# Nanobody substitutions against a DUF3088 protein

The target was the DUF3088 domain-containing protein of *Novispirillum itersonii*.

Target sequence: MARDILYLLHPAFASETGVRQFCPDCMIVEGLLATVPGLREGLDIRYVDFPRPRQAIVDFVGPEKQGCPLLIRDTPQGRTVTEDMTEILTCLVHAHGVPAARGRVVL

Starting nanobody, numbered sequentially along the chain: QVQLVESGGGLVQAGGSLRLSCAASGNISSIYRMGWYRQTPGSQRELVATIIMDKYYPAGNTNYVDSVKGRFTISGDNAKNTVYLQMSSLKPEDTAVYYCNLKYVDSKTNLLYDYWGQGTQVTVSS

The two are predicted to dock like this:
Amino acid sequence: MARDILYLLHPAFASETGVRQFCPDCMIVEGLLATVPGLREGLDIRYVDFPRPRQAIVDFVGPEKQGCPLLIRDTPQGRTVTEDMTEILTCLVHAHGVPAARGRVVL
Amino acid sequence: QVQLVESGGGLVQAGGSLRLSCAASGNISSIYRMGWYRQTPGSQRELVATIIMDKYYPAGNTNYVDSVKGRFTISGDNAKNTVYLQMSSLKPEDTAVYYCNLKYVDSKTNLLYDYWGQGTQVTVSS
Repeated sequence: MARDILYLLHPAFASETGVRQFCPDCMIVEGLLATVPGLREGLDIRYVDFPRPRQAIVDFVGPEKQGCPLLIRDTPQGRTVTEDMTEILTCLVHAHGVPAARGRVVL
Repeated sequence: QVQLVESGGGLVQAGGSLRLSCAASGNISSIYRMGWYRQTPGSQRELVATIIMDKYYPAGNTNYVDSVKGRFTISGDNAKNTVYLQMSSLKPEDTAVYYCNLKYVDSKTNLLYDYWGQGTQVTVSS
């Protein structure tokens, strides 16, 4: 079985106007990758640049969902693609050994 | 279901031109990616050119593998769900089976749909 794929924006990037920014949801994932043993090795982590179209994502799953974090999973019903952060954190907790989030519903 | 029908392949002399077409039928998302790949025996399929198709806007955001830049042009007719590959200045190394591909994600189910045509042979003689 192929590992779950998680696309992230690079930790720091320039917006379309040249302002340096970060993606808060991607940084939550980076924090988990840094602190949960084995998490990075258990996932296929891929980085993309900020500007759209995000061609690596478009080439892999088409143009409709390009938001990051982007989770791609193989299931018996087919390959799924989600940018919903609640769904992503739920997967990390239940399938990847991440502790439950304090103060956020992830179940 | 989506069905893809390729046409336009054949035999051509080096330096010549061909135009491939791929028509998609069936229920397709309002935005989707189409592309051309090619394959020689014993090798994996190689991406050649891609385009984003959009029900409400002209097709755009084209990309090409370096070996075909300046020689091949991908274009789309969104009203017909059809993509074209205009191939010019053809070389013997362009000889391959060319496959049409269409990808999109269903917004209700989050499922990826990834469709392939049956392929069309392009042969470039020296």

All structures were computed, and every statement about binding rests on a prediction for the modelled interface, not on a measurement.

## The helix around target D59

The first round introduced R33S in CDR1, and predicted affinity fell sharply. In the parent, the best design so far, R33 lay against target V58 and formed a salt bridge with target D59. The variant could not be placed reliably, but serine presumably lacked the reach to cover this patch. The parent was kept.

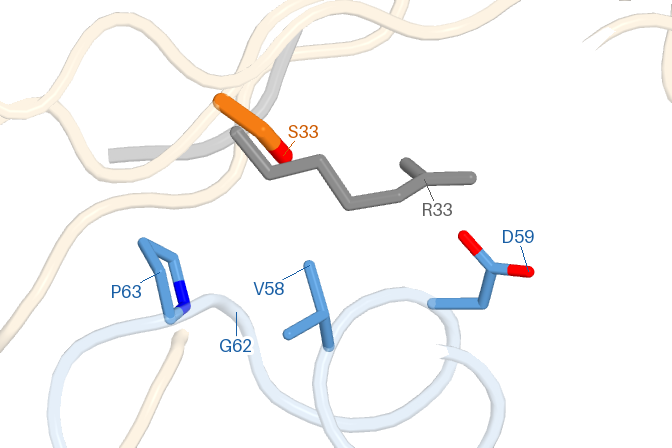
R33S, with the variant laid onto the parent's pose, near target V58, D59, G62 and P63 (old side chain gray, new one orange, target residues blue). Only one of the repeated predictions is pictured each time, with dashes for its possible hydrogen bonds; a bond that most other predictions lack is treated as absent in the text.

K103R, in CDR3, was predicted to weaken binding and was dropped. Lysine had rested against target D59, F60 and V61, whereas arginine hydrogen-bonded to the backbone of D59 and F60. Binder N110 gained a hydrogen bond to target E87, and binder N63 lost one to target Q55. Since the charge was conserved, the broader guanidinium group may simply have fitted less well.

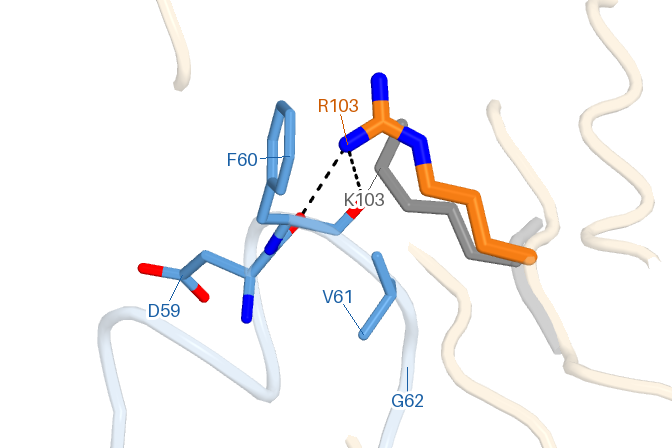
K103R beside target D59, F60, V61 and G62.

Y57K/Y104F brought a predicted gain and became the parent. Binder position 57, in CDR2, made no consistent contact as either residue, and position 104, in CDR3, only grazed target V61 with or without its hydroxyl. The contacts did not explain the gain, and neither substitution could be credited separately.

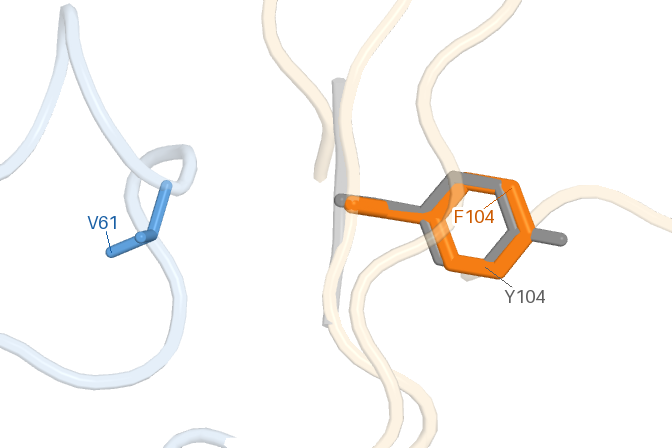
Y104F beside target V61.

With R33L, predicted affinity rose, and the substitution was carried forward. Leucine remained against target V58 and D59 but gave up the salt bridge. D59 instead took hydrogen bonds from binder T50 and N63 and came into contact with framework L47, while N63 lost its hydrogen bond to target Q55. Together with the serine result, this suggested that position 33 needed enough bulk to cover the helix, but no charge if other groups could satisfy the carboxylate.

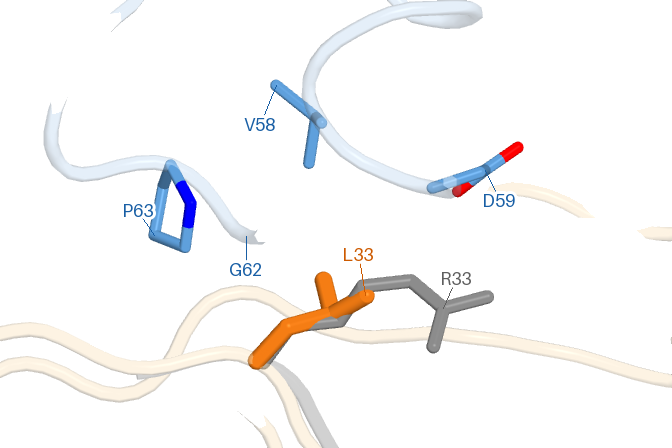
R33L beside target V58, D59, G62 and P63.

The next round, K103H, produced a large predicted loss and was rejected. The parent's lysine now lay along target F60 and V61, but no dependable model emerged for histidine. A short, mostly neutral ring was probably a poor replacement for a flexible chain with a charged tip.

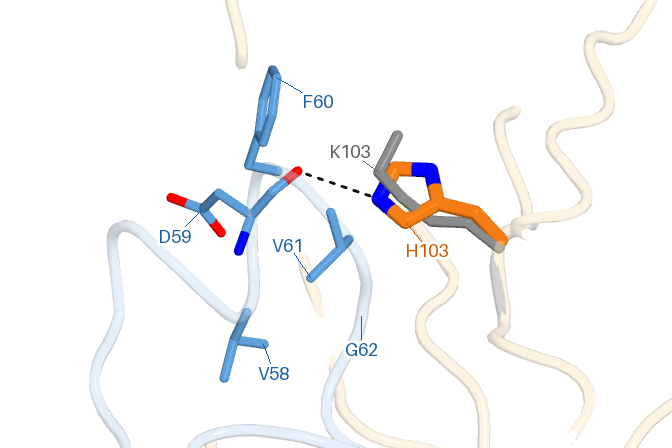
K103H near target V58, D59, F60, V61 and G62.

L33V/T50I was predicted to weaken binding greatly, so the parent stood. Valine kept target V58 but exchanged D59 for G62 and P63, and binder L111 picked up target Q77. In CDR2, isoleucine put hydrocarbon against D59 where threonine had offered a hydrogen bond. Covering a carboxylate while removing its partner is usually costly, although the shorter residue at 33 could also have contributed.

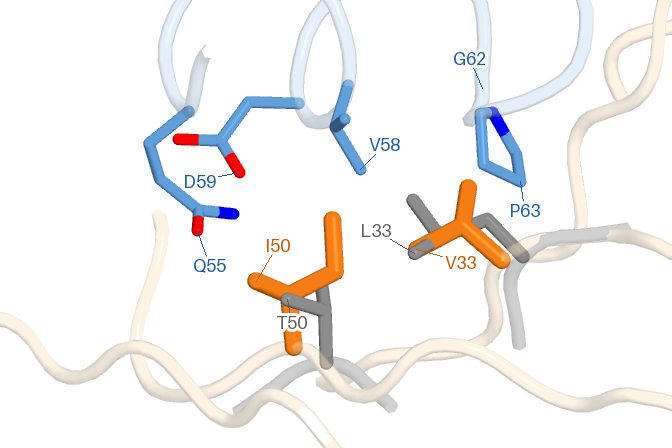
L33V/T50I near target Q55, V58, D59, G62 and P63.

## Target E64, K65 and their neighbours

Predicted affinity fell with S29R/N110D, and the pair was discarded. Position 29, in CDR1, brushed target E64 both before and after. In CDR3, N110 had hydrogen-bonded to target K65 and E87; aspartate formed a salt bridge with K65 but brought its negative charge close to E87. Contacts with target V81, including the backbone hydrogen bond, survived, and binder L111 again reached target Q77. Repulsion from E87 may have outweighed the new ion pair.

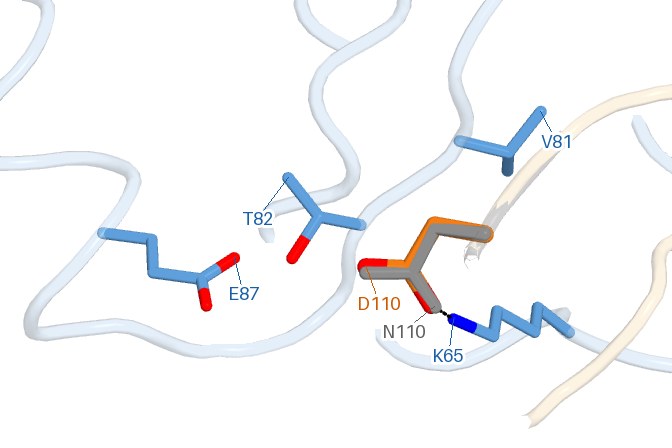
N110D among target K65, V81, T82 and E87.

S29R alone left predicted affinity about the same and was not adopted. Arginine this time turned a glancing contact with target E64 into a salt bridge, which may have earned little because water competes for charges at an interface rim. The result pointed to N110D as the likelier cause of the preceding loss.

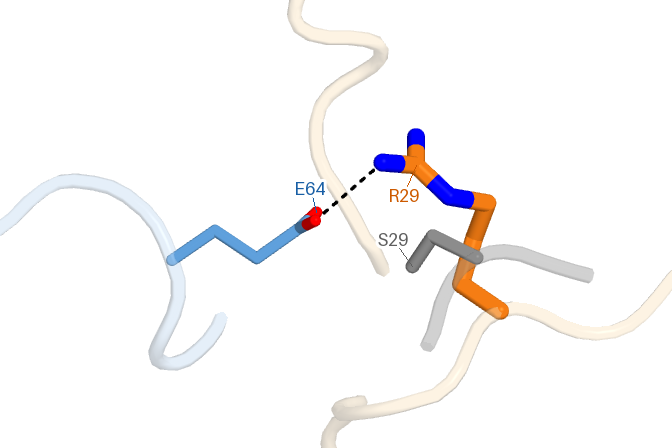
S29R beside target E64.

For K103Y, predicted affinity fell steeply, and lysine was retained. The model gave no trustworthy arrangement to compare with lysine's contacts at target F60 and V61. As with histidine, a rigid ring seemed unable to stand in for the slender chain.

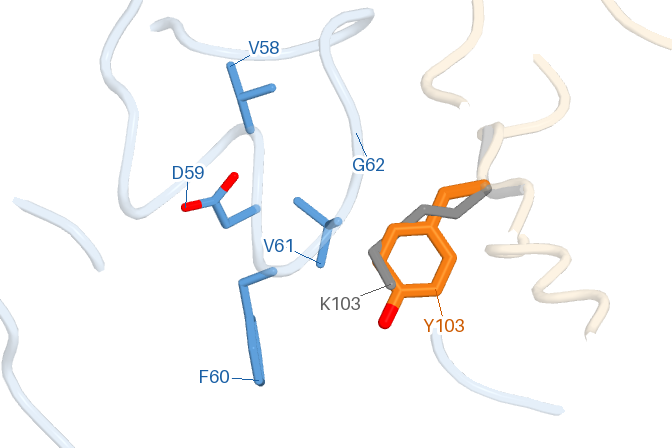
K103Y near target V58, D59, F60, V61 and G62.

S107Q, in CDR3, made no appreciable difference to predicted binding and was set aside. Serine had skimmed target E64, and the longer glutamine skimmed K65 as well, while binder S29 gained a hydrogen bond to E64. Such light contacts were consistent with a peripheral position.

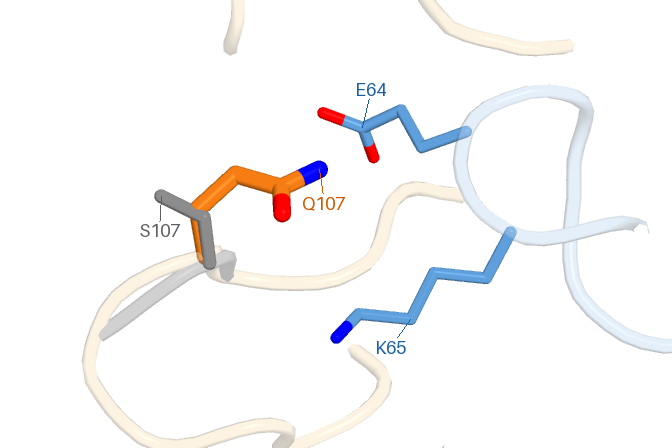
S107Q beside target E64 and K65.

A large predicted loss followed V105Y, also in CDR3, and the parent was unchanged. Valine had nestled among target V61, K65 and V81; tyrosine kept the latter pair but traded V61 for E64. Binder K103 also lost target V61, binder N110 lost its hydrogen bond to K65, and framework N61 left target P53, although binder L111 gained target Q77. The ring was probably too large for the site and displaced its neighbours.

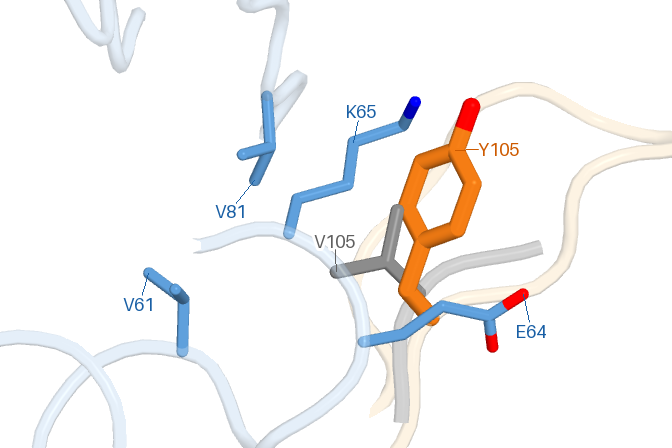
V105Y among target V61, E64, K65 and V81.

## The surface around target V58 and P63

I52F, in CDR2, was predicted to weaken binding severely and was not kept. Phenylalanine preserved isoleucine's contacts with target V58 and P63 and extended to P53. Binder K103 gained a hydrogen bond to the backbone of target D59, while binder I31 lost target E64. These changes did not readily explain so large a loss, though the ring may have disturbed a close fit.

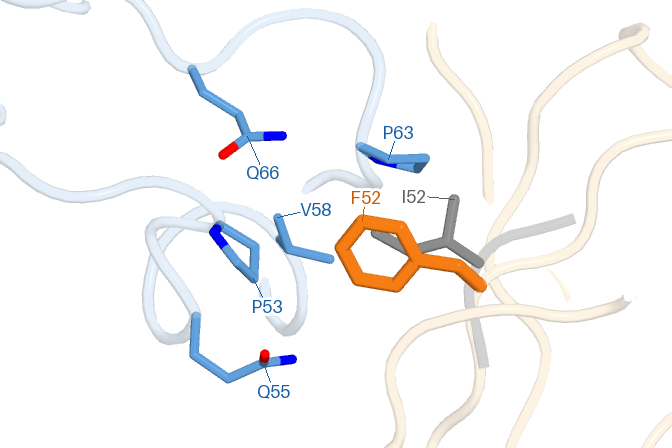
I52F near target P53, Q55, V58, P63 and Q66.

Predicted affinity held roughly steady with Y32F in CDR1, and tyrosine stayed. Either ring made only marginal contact with target P63, so the hydroxyl appeared to contribute little.

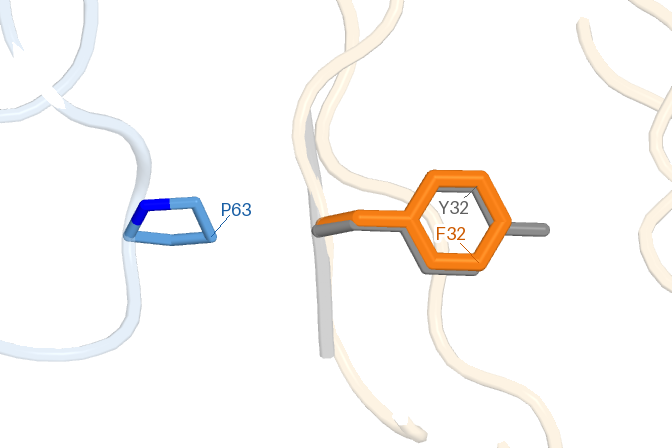
Y32F beside target P63.

L33H/F104P gave a large predicted loss and was abandoned. In the parent, L33 covered target V58 and D59, and F104 lightly met V61 and E64; the variant's placement was too uncertain to interpret. Histidine made a nonpolar contact more polar, and proline removed a backbone NH and constrained CDR3. Either could have been responsible.

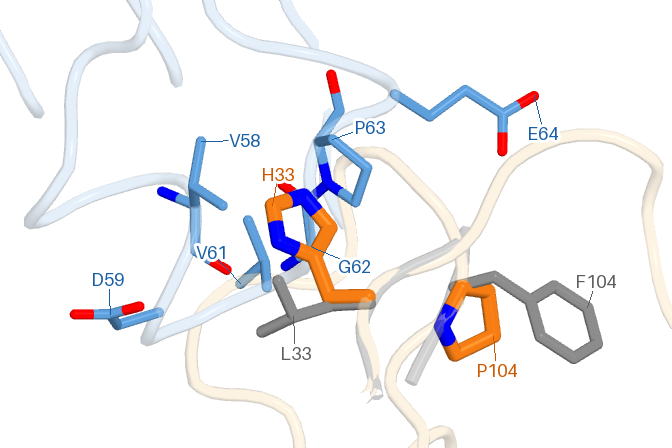
L33H/F104P, with the variant laid onto the parent's pose, near target V58, D59, V61, G62, P63 and E64.

## CDR3 between target V61 and the R79–V81 strand

With V105Y/L112Y, predicted affinity fell heavily, leaving the parent in place. Binder V105 and L112 had both leaned on target V61, with L112 also contacting target R79 and hydrogen-bonding to its backbone. No credible complex was obtained with the tyrosines. Because V105Y had already caused a large predicted loss alone, this round revealed little about L112Y.

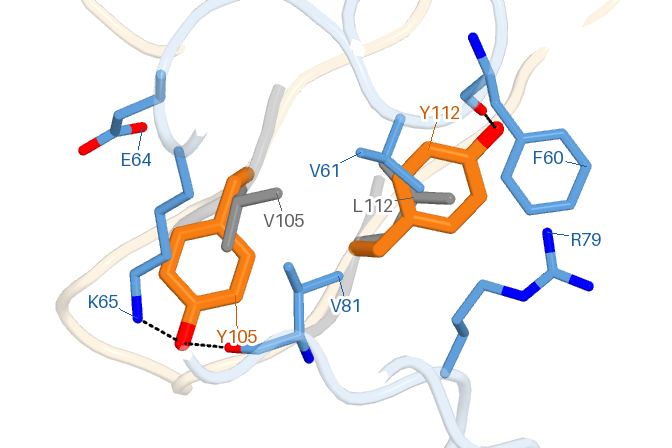
V105Y/L112Y near target F60, V61, E64, K65, R79 and V81.

M34V/K103L was predicted to weaken binding substantially and was rejected. Position 34, in CDR1, had no lasting target contact in either form. Leucine at 103 replaced lysine's firm contact with target F60 and V61 by faint ones from V58 to P63, and binder L47, T50 and N63 all lost their contacts with target D59. K103L was the more obvious suspect, but an effect of M34V on the nanobody's core could not be excluded.

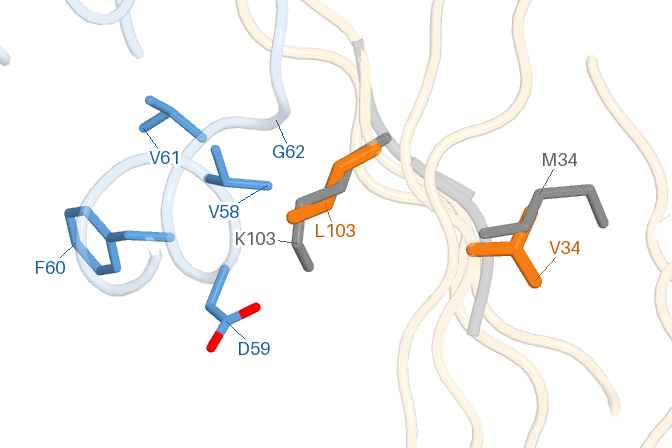
M34V/K103L near target V58, D59, F60, V61 and G62.

L33R/K103L likewise resulted in a large predicted loss and was dropped. The restored arginine kept target V58, regained the salt bridge with D59 and hydrogen-bonded to its backbone, but the D59 contacts of binder L47, T50 and N63 disappeared. Leucine at 103 touched target V61 and G62 instead of F60 and V61. The pair undid an earlier predicted gain and also removed the lysine, so the loss could not be assigned to K103L alone.

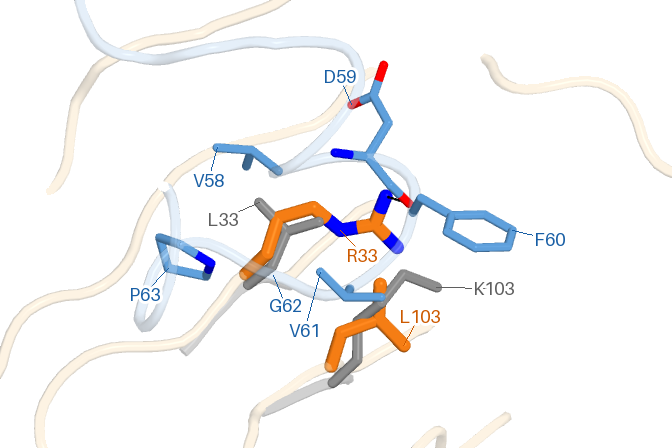
L33R/K103L near target V58, D59, F60, V61, G62 and P63.

F104I/L112V made predicted affinity fall markedly and was not carried forward. Isoleucine at 104 brushed target E64 but no longer V61. Valine at 112 kept target V61 and R79, including the backbone hydrogen bond, and added V81, while binder L111 gained target T80. However, binder L33 lost target D59, V105 lost target K65, and N110 lost its packing against V81. The smaller, β-branched residues may have reshaped the loop, though their effects were not separated.

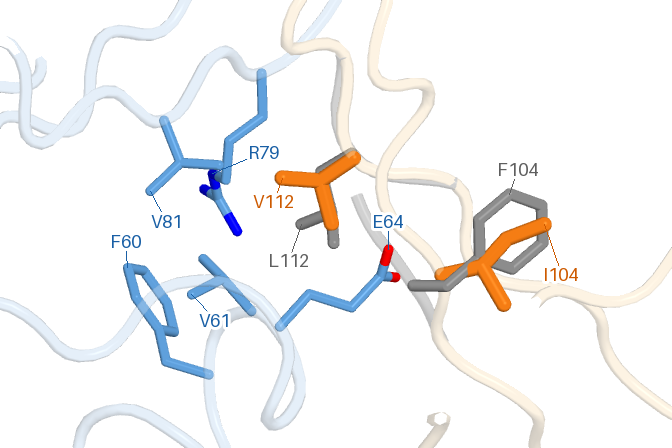
F104I/L112V near target F60, V61, E64, R79 and V81.

## The interface as a whole

The best design carried R33L/Y57K/Y104F. Its interface was modelled with confidence, and its predicted affinity was far above that of the starting nanobody.

Final sequence: QVQLVESGGGLVQAGGSLRLSCAASGNISSIYLMGWYRQTPGSQRELVATIIMDKYKPAGNTNYVDSVKGRFTISGDNAKNTVYLQMSSLKPEDTAVYYCNLKFVDSKTNLLYDYWGQGTQVTVSS

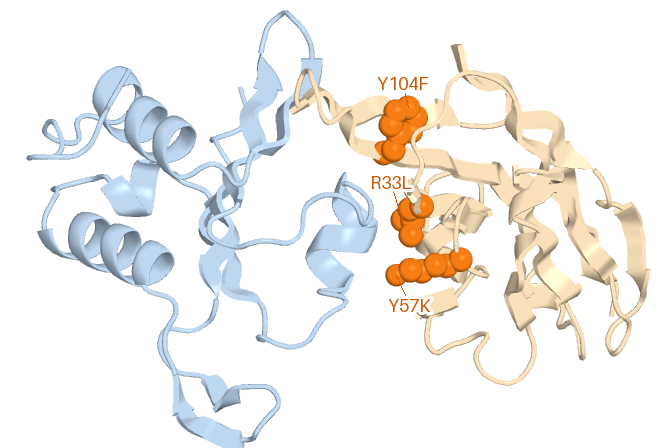
The final complex, with the target pale blue, the binder pale orange and the side chains that differ from the start as orange spheres.

Against the target's V58–P63 stretch, the predictions favored well-fitted aliphatic side chains: leucine at binder position 33, isoleucine at 52, and valine at 105 between target V61, K65 and V81. Target D59 was best served by neutral hydrogen-bond donors, binder T50 and N63, with L47 alongside. At binder position 103, over target F60 and V61, lysine was preferred in every comparison.

Along the target strand, the favored designs kept backbone hydrogen bonds from binder N110 to V81 and from binder L112 to R79. A neutral amide at 110 could engage both target K65 and E87, and leucine remained the best-supported choice at 112, although neither position was varied alone.

The predictions argued against serine at binder position 33, aromatic rings at 52, 103 and 105, and, less certainly, a nonpolar residue at 50 or an acid at 110. Changes at the lightly engaged positions 29, 32 and 107 made little predicted difference. Overall, the predictions favored preserving the close fit around target V58 and V61 over adding bulk or salt bridges.